# Nanobody substitutions at the surface of a bacterial NUDIX hydrolase

A tryptophan in a surface loop marks one side of this site on the target, a bacterial NUDIX hydrolase. An arginine lies beside it, while helices elsewhere in the site present a cluster of glutamates. The binder is a nanobody, and both chains are numbered sequentially, without an antibody numbering scheme. All structures and binding outcomes described here are computed predictions, not measurements.

Target sequence: MLREISAGAVVVRKAPNGWEMAVIEPQREAHDSGKAAQSDKKRQKQVLALPKGLVDPGEKPEETALREVREETGISGVKLAKLTDIKYMYVRTWGDNQRVFKIVSFYLLRYESGEIDEIAQDMRIEVTRALWIPLGGAERKLAYRGERDVVRLAQKYLESHPQEAH

Starting nanobody: QVQLQESGGGLVQAGGSLRLSCAASGFIRRFEYIGWYRQAPGKEREFVAAILYDGITKYADSVKGRFTISRDNAKNTVYLQMNSLKPEDTAVYYCAAELHRNGVQKDYWGQGTQVTVSS

The predicted pose of the binder on its target:
């Protein structure tokens, strides 16, 4: 069984009306592998997600989370905590029908610098845009169950660490 | 939009070599898999070789020891060095890539490049 390791983050900032978090809108493309794939899978239109990506060789997951936030959102943050690992399995039909065990490590970061959505043109193949949304209720706006759980953990962390609101 | 463009195909005599290239319009290190399939006339498309995001390579049994896949992340290009070519290697070779985000798989395919091995 093959292992794949990714890392990502909830990035938060204190705004006048409360906490905000950074999200991305992943690029939405029809699959053009010779099938009419458009519109038959409308279950996840207008998708919002957390920034994340594959752990490069020689990187620790925490380092990946920081790098992926810079690459996918244009902002930089500092780590407050590790939130959790999200784990799942899938079958890759590419190649030899490998079973893949996927692990995504998520971290809570505090916004430090940068302008959101100032990302490289090459990143636009994966990310339509990045934006701030209110942290309260943000889990309801995310498309993926595991990421909703991650956001709930971030909310809980900040509630139990009110000193971070300074 | 991800674009994959193959090049380097052509006609070669048996025992010869070719190097295929696949240029991507994005960061290839972000694909979980990128590599090659081939399809001969009247046959199903078959896996040839892939390089994973972490650098692990995989090969079909029919090409092991003769073909080598590699990548250059700075140039966003994947290469297939094909040595000791045989007439049965004649096919259209397709670059293919797989991107996963949150359990959703997106597959990308190039247009293909013809490789013809004459005896």
């Amino acid at each position: 069984m093959l292992r794949e390791i990714s890392a990502g983050a909830v990035v938060v900032r204190k705004a006048p009306n409360g906490w905000e978090m950074a999200v991305i809108e992943p690029q939405r493309e029809a699959h053009d592998s010779g099938k009419a794939a458009q519109s038959d899978k409308k279950r996840q239109k207008q998708v919002l997600a957390l920034p994340k990506g594959l752990v490069d060789p020689g990187e620790k997951p925490e380092e990946t989370a920081l790098r992926e936030v810079r690459e996918e959102t244009g902002i930089s943050g500092v780590k407050l905590a590790k939130l959790t690992d999200i784990k799942y399995m899938y079958v890759r039909t590419w190649g030899d029908n490998q079973r893949v065990f996927k692990i995504v490590s998520f971290y809570l970061l505090r916004y430090e610098s940068g302008e959101i959505d100032e990302i490289a043109q090459d990143m636009r193949i994966e990310v339509t845009r990045a934006l701030w949304i209110p942290l309260g209720g943000a889990e309801r706006k995310l498309a993926y169950r595991g990421e909703r759980d991650v956001v709930r953990l971030a909310q809980k962390y900040l509630e139990s660490h009110p000193q971070e609101a300074h | 939009q991800v674009q994959l463009q193959e090049s380097g195909g052509g006609l070669v005599q048996a025992g010869g070599s070719l190097r295929l290239s696949c240029a991507a319009s994005g960061f290839i290190r972000r694909f979980e898999y990128i590599g090659w399939y081939r399809q001969a006339p009247g046959k199903e498309r078959e896996f040839v070789a892939a390089i994973l995001y972490d650098g692990i390579t995989k090969y079909a049994d029919s090409v092991k020891g003769r073909f080598t896949i590699s990548r250059d992340n700075a140039k966003n290009t994947v290469y297939l060095q094909m040595n000791s070519l045989k007439p049965e290697d004649t096919a259209v070779y397709y670059c293919a890539a797989e991107l996963h985000r949150n359990g959703v798989q997106k597959d990308y395919w190039g247009q293909g490049t013809q490789v013809t091995v004459s005896s």

Each trial modifies the running best, initially the starting design, and substitutions are carried forward only when predicted binding improves.

## Lys106Asp

Against the running best, Lys106Asp likely loses on binding. The CDR3 lysine hydrogen-bonds to the backbone of target Gln27. The variant cannot be placed reliably, but a short, acidic side chain presumably cannot replace that hydrogen-bond donor.

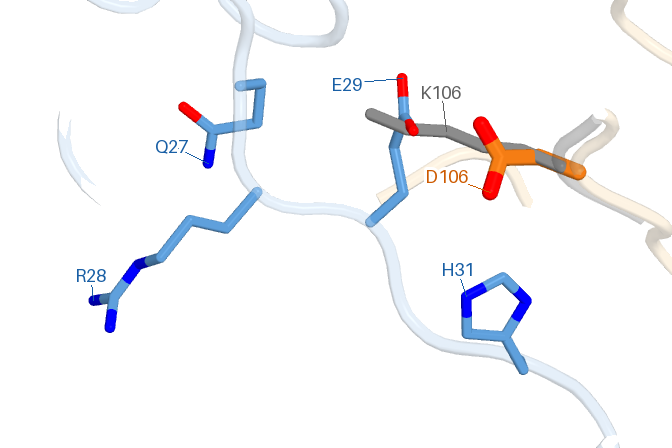
Lys106Asp near target Gln27 and Glu29, with the old side chain gray, the new one orange and target residues blue. Throughout, dashed lines are the polar contacts of just the one model drawn; only those that persist from model to model count as bonds in the text.

## Tyr53Phe/Asn102Asp

Consider Tyr53Phe/Asn102Asp, which is predicted to worsen binding. In CDR2, Tyr53 rests against target Glu4 and Leu54 and hydrogen-bonds to the target's Ile5 backbone; in CDR3, Asn102 bonds to target Lys52 and Glu147. No dependable structure emerges, so either the missing hydroxyl or the new charge near target Glu147 could be responsible.

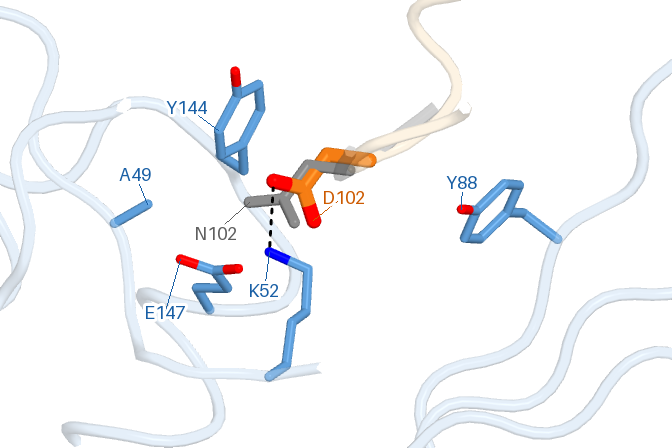
Asn102Asp with target Lys52, Tyr144 and Glu147.

## Arg30Ile/Tyr33Glu

Predicted affinity after Arg30Ile/Tyr33Glu is reduced. In CDR1, Arg30 forms salt bridges with target Glu68, Glu71, Glu72 and Glu126, while Tyr33 lies against target Arg92 and Trp94. Isoleucine cannot balance the acidic cluster, although the paired change and an uncertain pose leave the cause open.

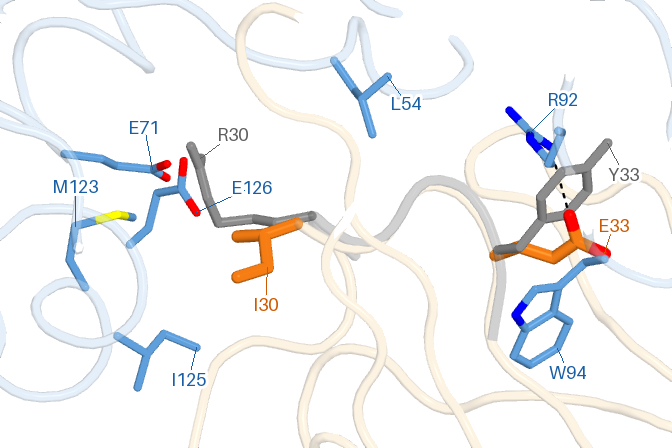
Arg30Ile/Tyr33Glu with target Glu71, Arg92, Trp94 and Glu126.

## Glu32Lys/Tyr53Glu

Against the running best, Glu32Lys/Tyr53Glu is predicted to lose heavily on binding. Glu32 of CDR1 pairs with target Lys102 but also sits near target Glu4. The new geometry is unresolved; plausibly, the lysine breaks that pair, and the glutamate replacing binder Tyr53 trades aromatic packing for repulsion from target Glu4.

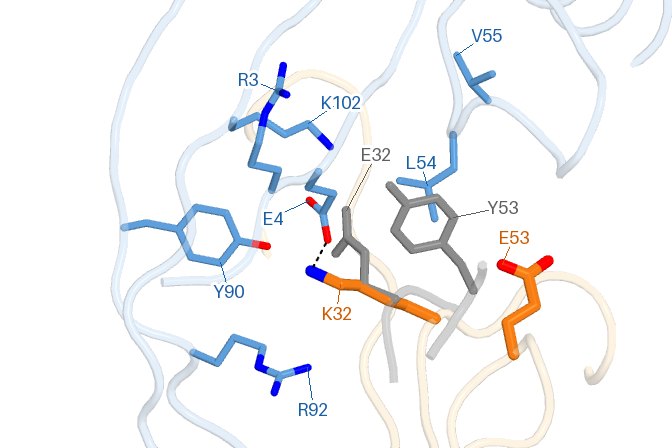
Glu32Lys/Tyr53Glu with target Glu4, Leu54 and Lys102.

## Arg30Lys/Gly35Trp

Consider Arg30Lys/Gly35Trp, which is expected to weaken binding. Lysine keeps the charge but lacks the broad guanidinium group with which binder Arg30 spans the target glutamates. Gly35 of CDR1 only grazes target Trp94, and a bulky replacement might crowd it. Without a trustworthy pose, both explanations remain conjecture.

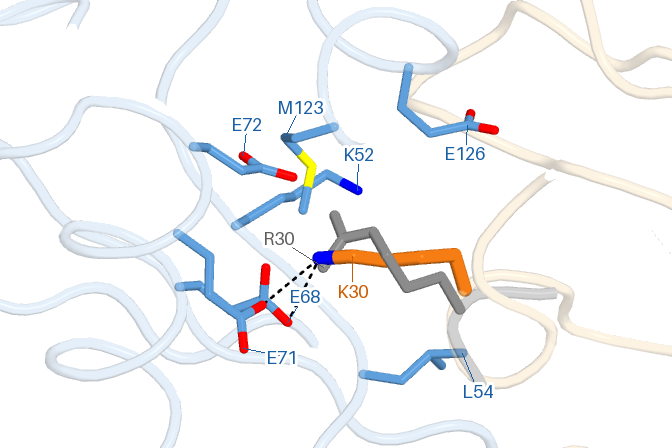
Arg30Lys with target Glu68, Glu71, Glu72 and Glu126.

## Glu32Asp/Asp54Glu

Computed affinity after Glu32Asp/Asp54Glu is greatly reduced. Both substitutions preserve charge and alter reach. Shortening binder Glu32 may break its salt bridge to target Lys102, whereas Asp54 of CDR2 has no persistent target partner. The variant's placement is uncertain, and the original contacts do not explain so large a loss.

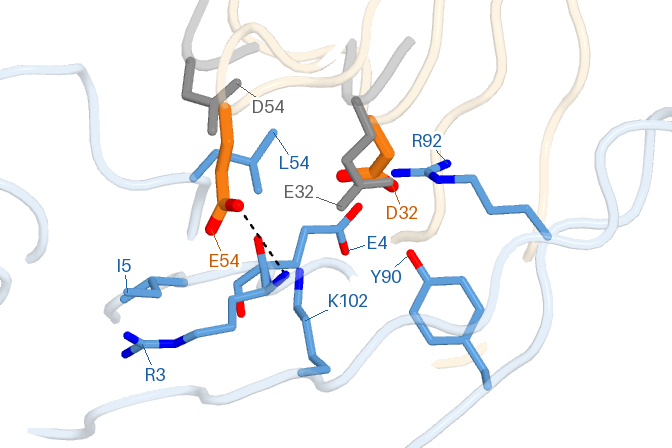
Glu32Asp/Asp54Glu with target Arg3, Glu4 and Lys102.

## Phe31Met/Asp54Glu

Against the running best, Phe31Met/Asp54Glu falls far behind in predicted binding. Phe31 of CDR1 merely brushes target Leu54, and no reliable complex is obtained, so contacts again explain little. Asp54Glu recurs from the preceding trial, raising the possibility of an effect on loop shape, but it is not isolated.

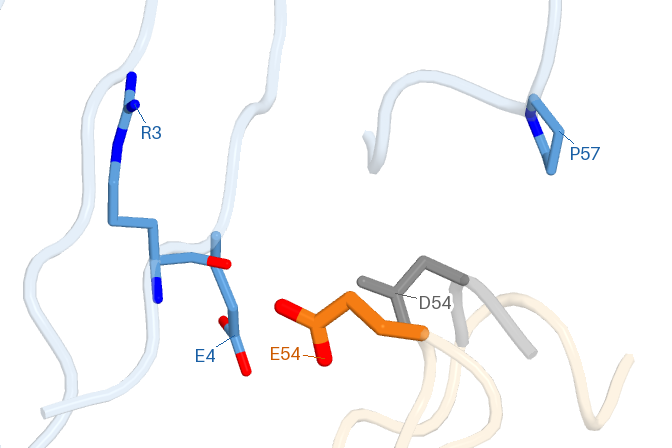
Asp54Glu with target Arg3, Glu4 and Pro57.

## Arg29Lys/Phe31Gly

Consider Arg29Lys/Phe31Gly, which sharply worsens modelled binding. Arg29 of CDR1 forms salt bridges with target Asp56 and Glu71. Lysine may reproduce these poorly, and glycine in place of binder Phe31 may loosen the loop, though the pose is too uncertain to confirm either.

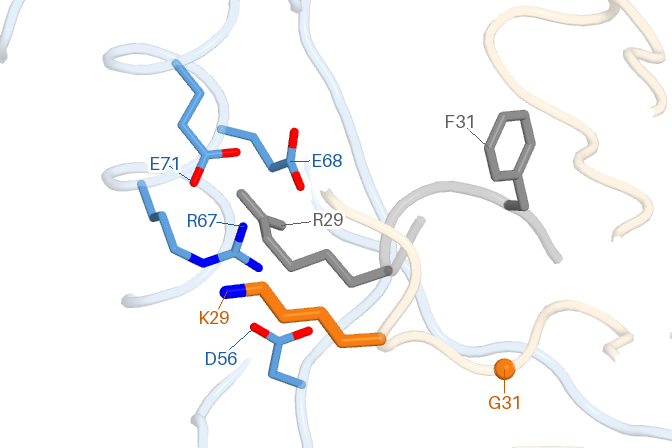
Arg29Lys/Phe31Gly with target Asp56, Arg67 and Glu71.

## Arg30Phe/Lys58Leu

Expected affinity after Arg30Phe/Lys58Leu is lower. Phenylalanine offers the glutamate cluster bulk without charge, and leucine removes a CDR2 lysine in marginal contact with target Asp96 and Gln98. The new contacts are unresolved, but losing the salt bridges of binder Arg30 is a plausible contributor.

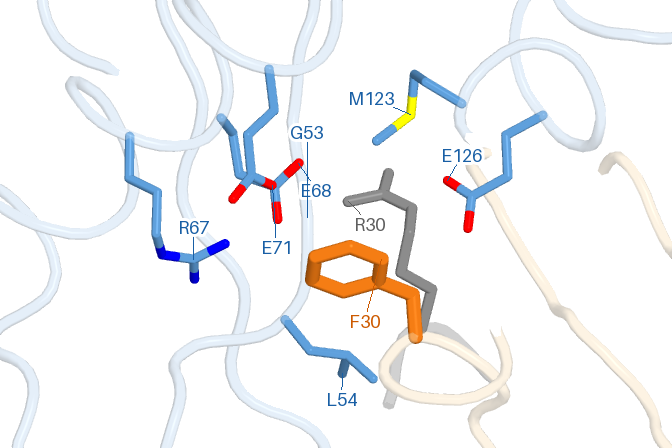
Arg30Phe with target Glu68, Glu71, Met123 and Glu126.

## Arg30Ile

Against the running best, Arg30Ile alone is predicted to lose by a wide margin. Although no clear pose results, the loss belongs to this position. The arginine's salt bridges and packing against target Met123 apparently outweigh its proximity to the like-charged target Arg67.

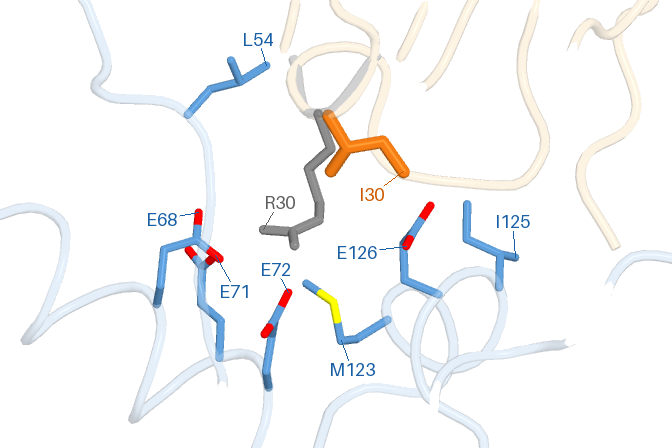
Arg30Ile with target Glu68, Glu71, Glu72 and Met123.

## Tyr33Glu/Lys106Arg

Consider Tyr33Glu/Lys106Arg, which is predicted to improve binding. Binder Glu33 forms a salt bridge with target Arg92 while retaining contact with Trp94. Binder Arg106 keeps the backbone bond to target Gln27, adds one to target Ile125 and pairs with target Glu29. Elsewhere, binder Glu32 meets target Arg92, and binder Arg101 loses its bridge to target Glu126.

Both new charge pairs may help; the milder loss for Arg30Ile when accompanied by Tyr33Glu hints that the glutamate contributes. Both substitutions are carried forward.

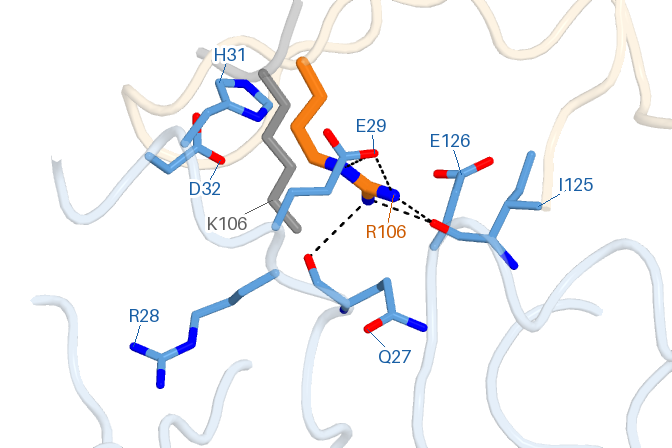
Lys106Arg with target Gln27, Glu29 and Ile125.

## Glu98Leu

Predicted affinity after Glu98Leu is improved. In the running best, this CDR3 glutamate lies against target Arg92 and Trp94 but no longer makes its original salt bridge to the arginine. Leucine retains the packing, probably suiting the indole better and avoiding a second acid near binder Glu33. Binder Gln105 gains a hydrogen bond to the target's Thr93 backbone, while binder Glu32 and Phe47 lose contact with target Arg92 and Gly95, respectively. Leu98 joins the running best.

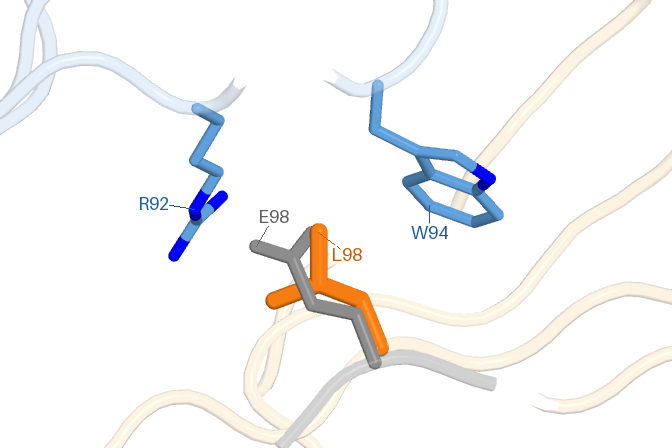
Glu98Leu with target Arg92 and Trp94.

## Asn102Trp/Tyr108Ala

Against the running best, Asn102Trp/Tyr108Ala likely ties on binding. The tryptophan gives up a hydrogen bond to target Lys52 but spreads across target Ile24, Pro26, Ala49 and Tyr144. The alanine removes only glancing CDR3 contacts. Binder Arg101 regains its bridge, while other contacts lapse, including binder Lys58 with target Asp96. Gains and losses seem to cancel, and neither substitution is kept.

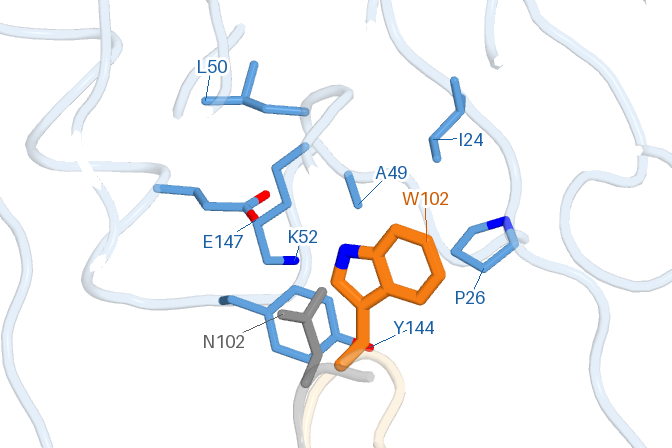
Asn102Trp with target Ile24, Pro26, Ala49 and Tyr144.

## Arg30Ile/Leu99Gly

Consider Arg30Ile/Leu99Gly, which severely weakens computed binding. Binder Ile30 still touches target Glu126 but makes none of the arginine's salt bridges, and glycine removes the packing of CDR3 Leu99 on that same glutamate. The result agrees with Arg30Ile alone, leaving the cost of Leu99Gly unknown. The running best stands.

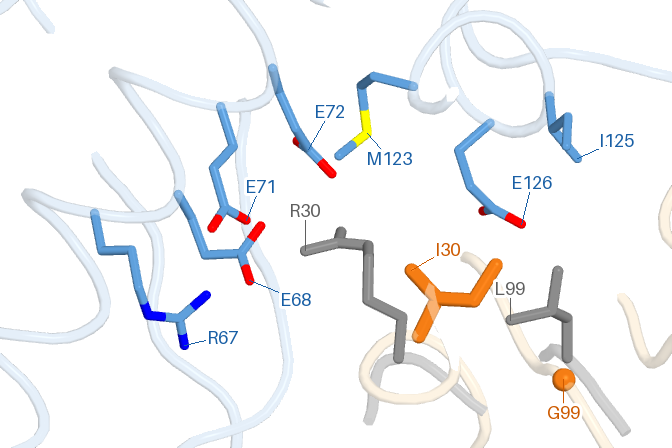
Arg30Ile/Leu99Gly with target Glu68, Glu71, Glu72 and Glu126.

## Gly26Asn/Glu32Asn

Modelled affinity after Gly26Asn/Glu32Asn is higher. In CDR1, Asn26 hydrogen-bonds to the backbone of target Asp122, where glycine had no stable contact, and Asn32 replaces a like-charge approach to target Glu4 with a hydrogen bond. Among other shifts, binder Arg101 recovers its bridge to target Glu126, and binder Lys58 exchanges target Asp96 for Gln98. Either amide could account for the gain, and both are retained.

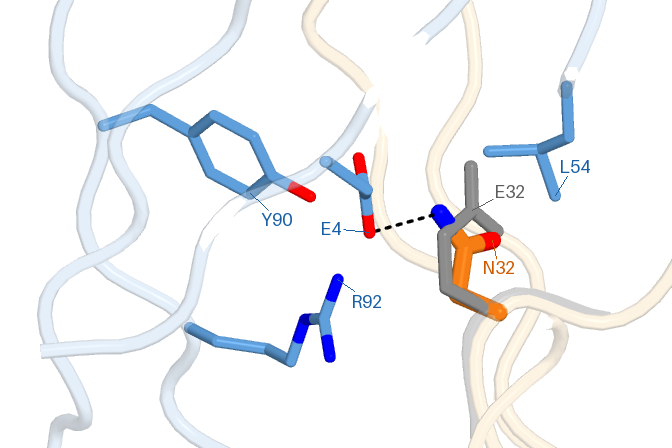
Glu32Asn with target Glu4, Leu54, Tyr90 and Arg92.

## Gln105Glu

Against the running best, Gln105Glu is expected to tie on binding. The CDR3 glutamine hydrogen-bonds to the side chain and backbone of target Thr93. Glutamate preserves these bonds, adds one to the target's Trp94 backbone and packs along target Arg92 to Trp94. The cost of desolvating a charge may offset these additions, and glutamine stays.

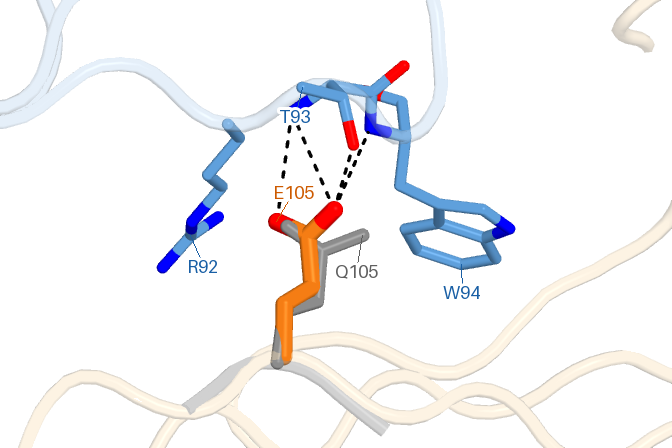
Gln105Glu with target Arg92, Thr93 and Trp94.

## Gly26Asn/Glu32Asn/Tyr33Glu/Glu98Leu/Lys106Arg

The best design overall combines these substitutions. Its predicted binding is far better than that of the start, and its interface is modelled with confidence.

Final nanobody: QVQLQESGGGLVQAGGSLRLSCAASNFIRRFNEIGWYRQAPGKEREFVAAILYDGITKYADSVKGRFTISRDNAKNTVYLQMNSLKPEDTAVYYCAALLHRNGVQRDYWGQGTQVTVSS

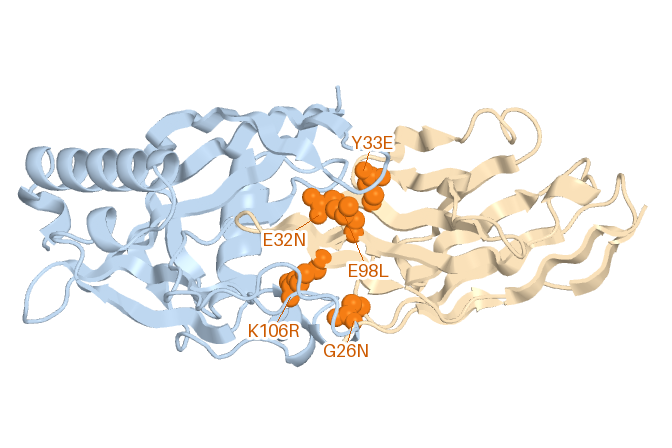
The whole final complex, with the target pale blue, the binder pale orange and side chains that differ from the start as orange spheres.

## What the target asks of a binder

The predictions favor charge matched to each part of the site. Most clearly, the target's glutamate cluster calls for arginine at binder position 30, accompanied in the model by binder Arg29 and Arg101. Around target Arg92 and Trp94, they favor an acid at binder position 33 and hydrophobic leucine at 98. On the evidence of paired substitutions, they also favor neutral amides at binder positions 26 and 32 and a long, basic hydrogen-bond donor at 106. Binder position 102 appears to accept asparagine or tryptophan, and 105 glutamine or glutamate.

The predictions argue against replacing binder Arg30 or placing aspartate at 106. More tentatively, since these changes appear only in pairs, they discourage an acid at binder position 102, bulk at 35, and disturbing binder Arg29, Phe31, Tyr53 or Asp54, even conservatively.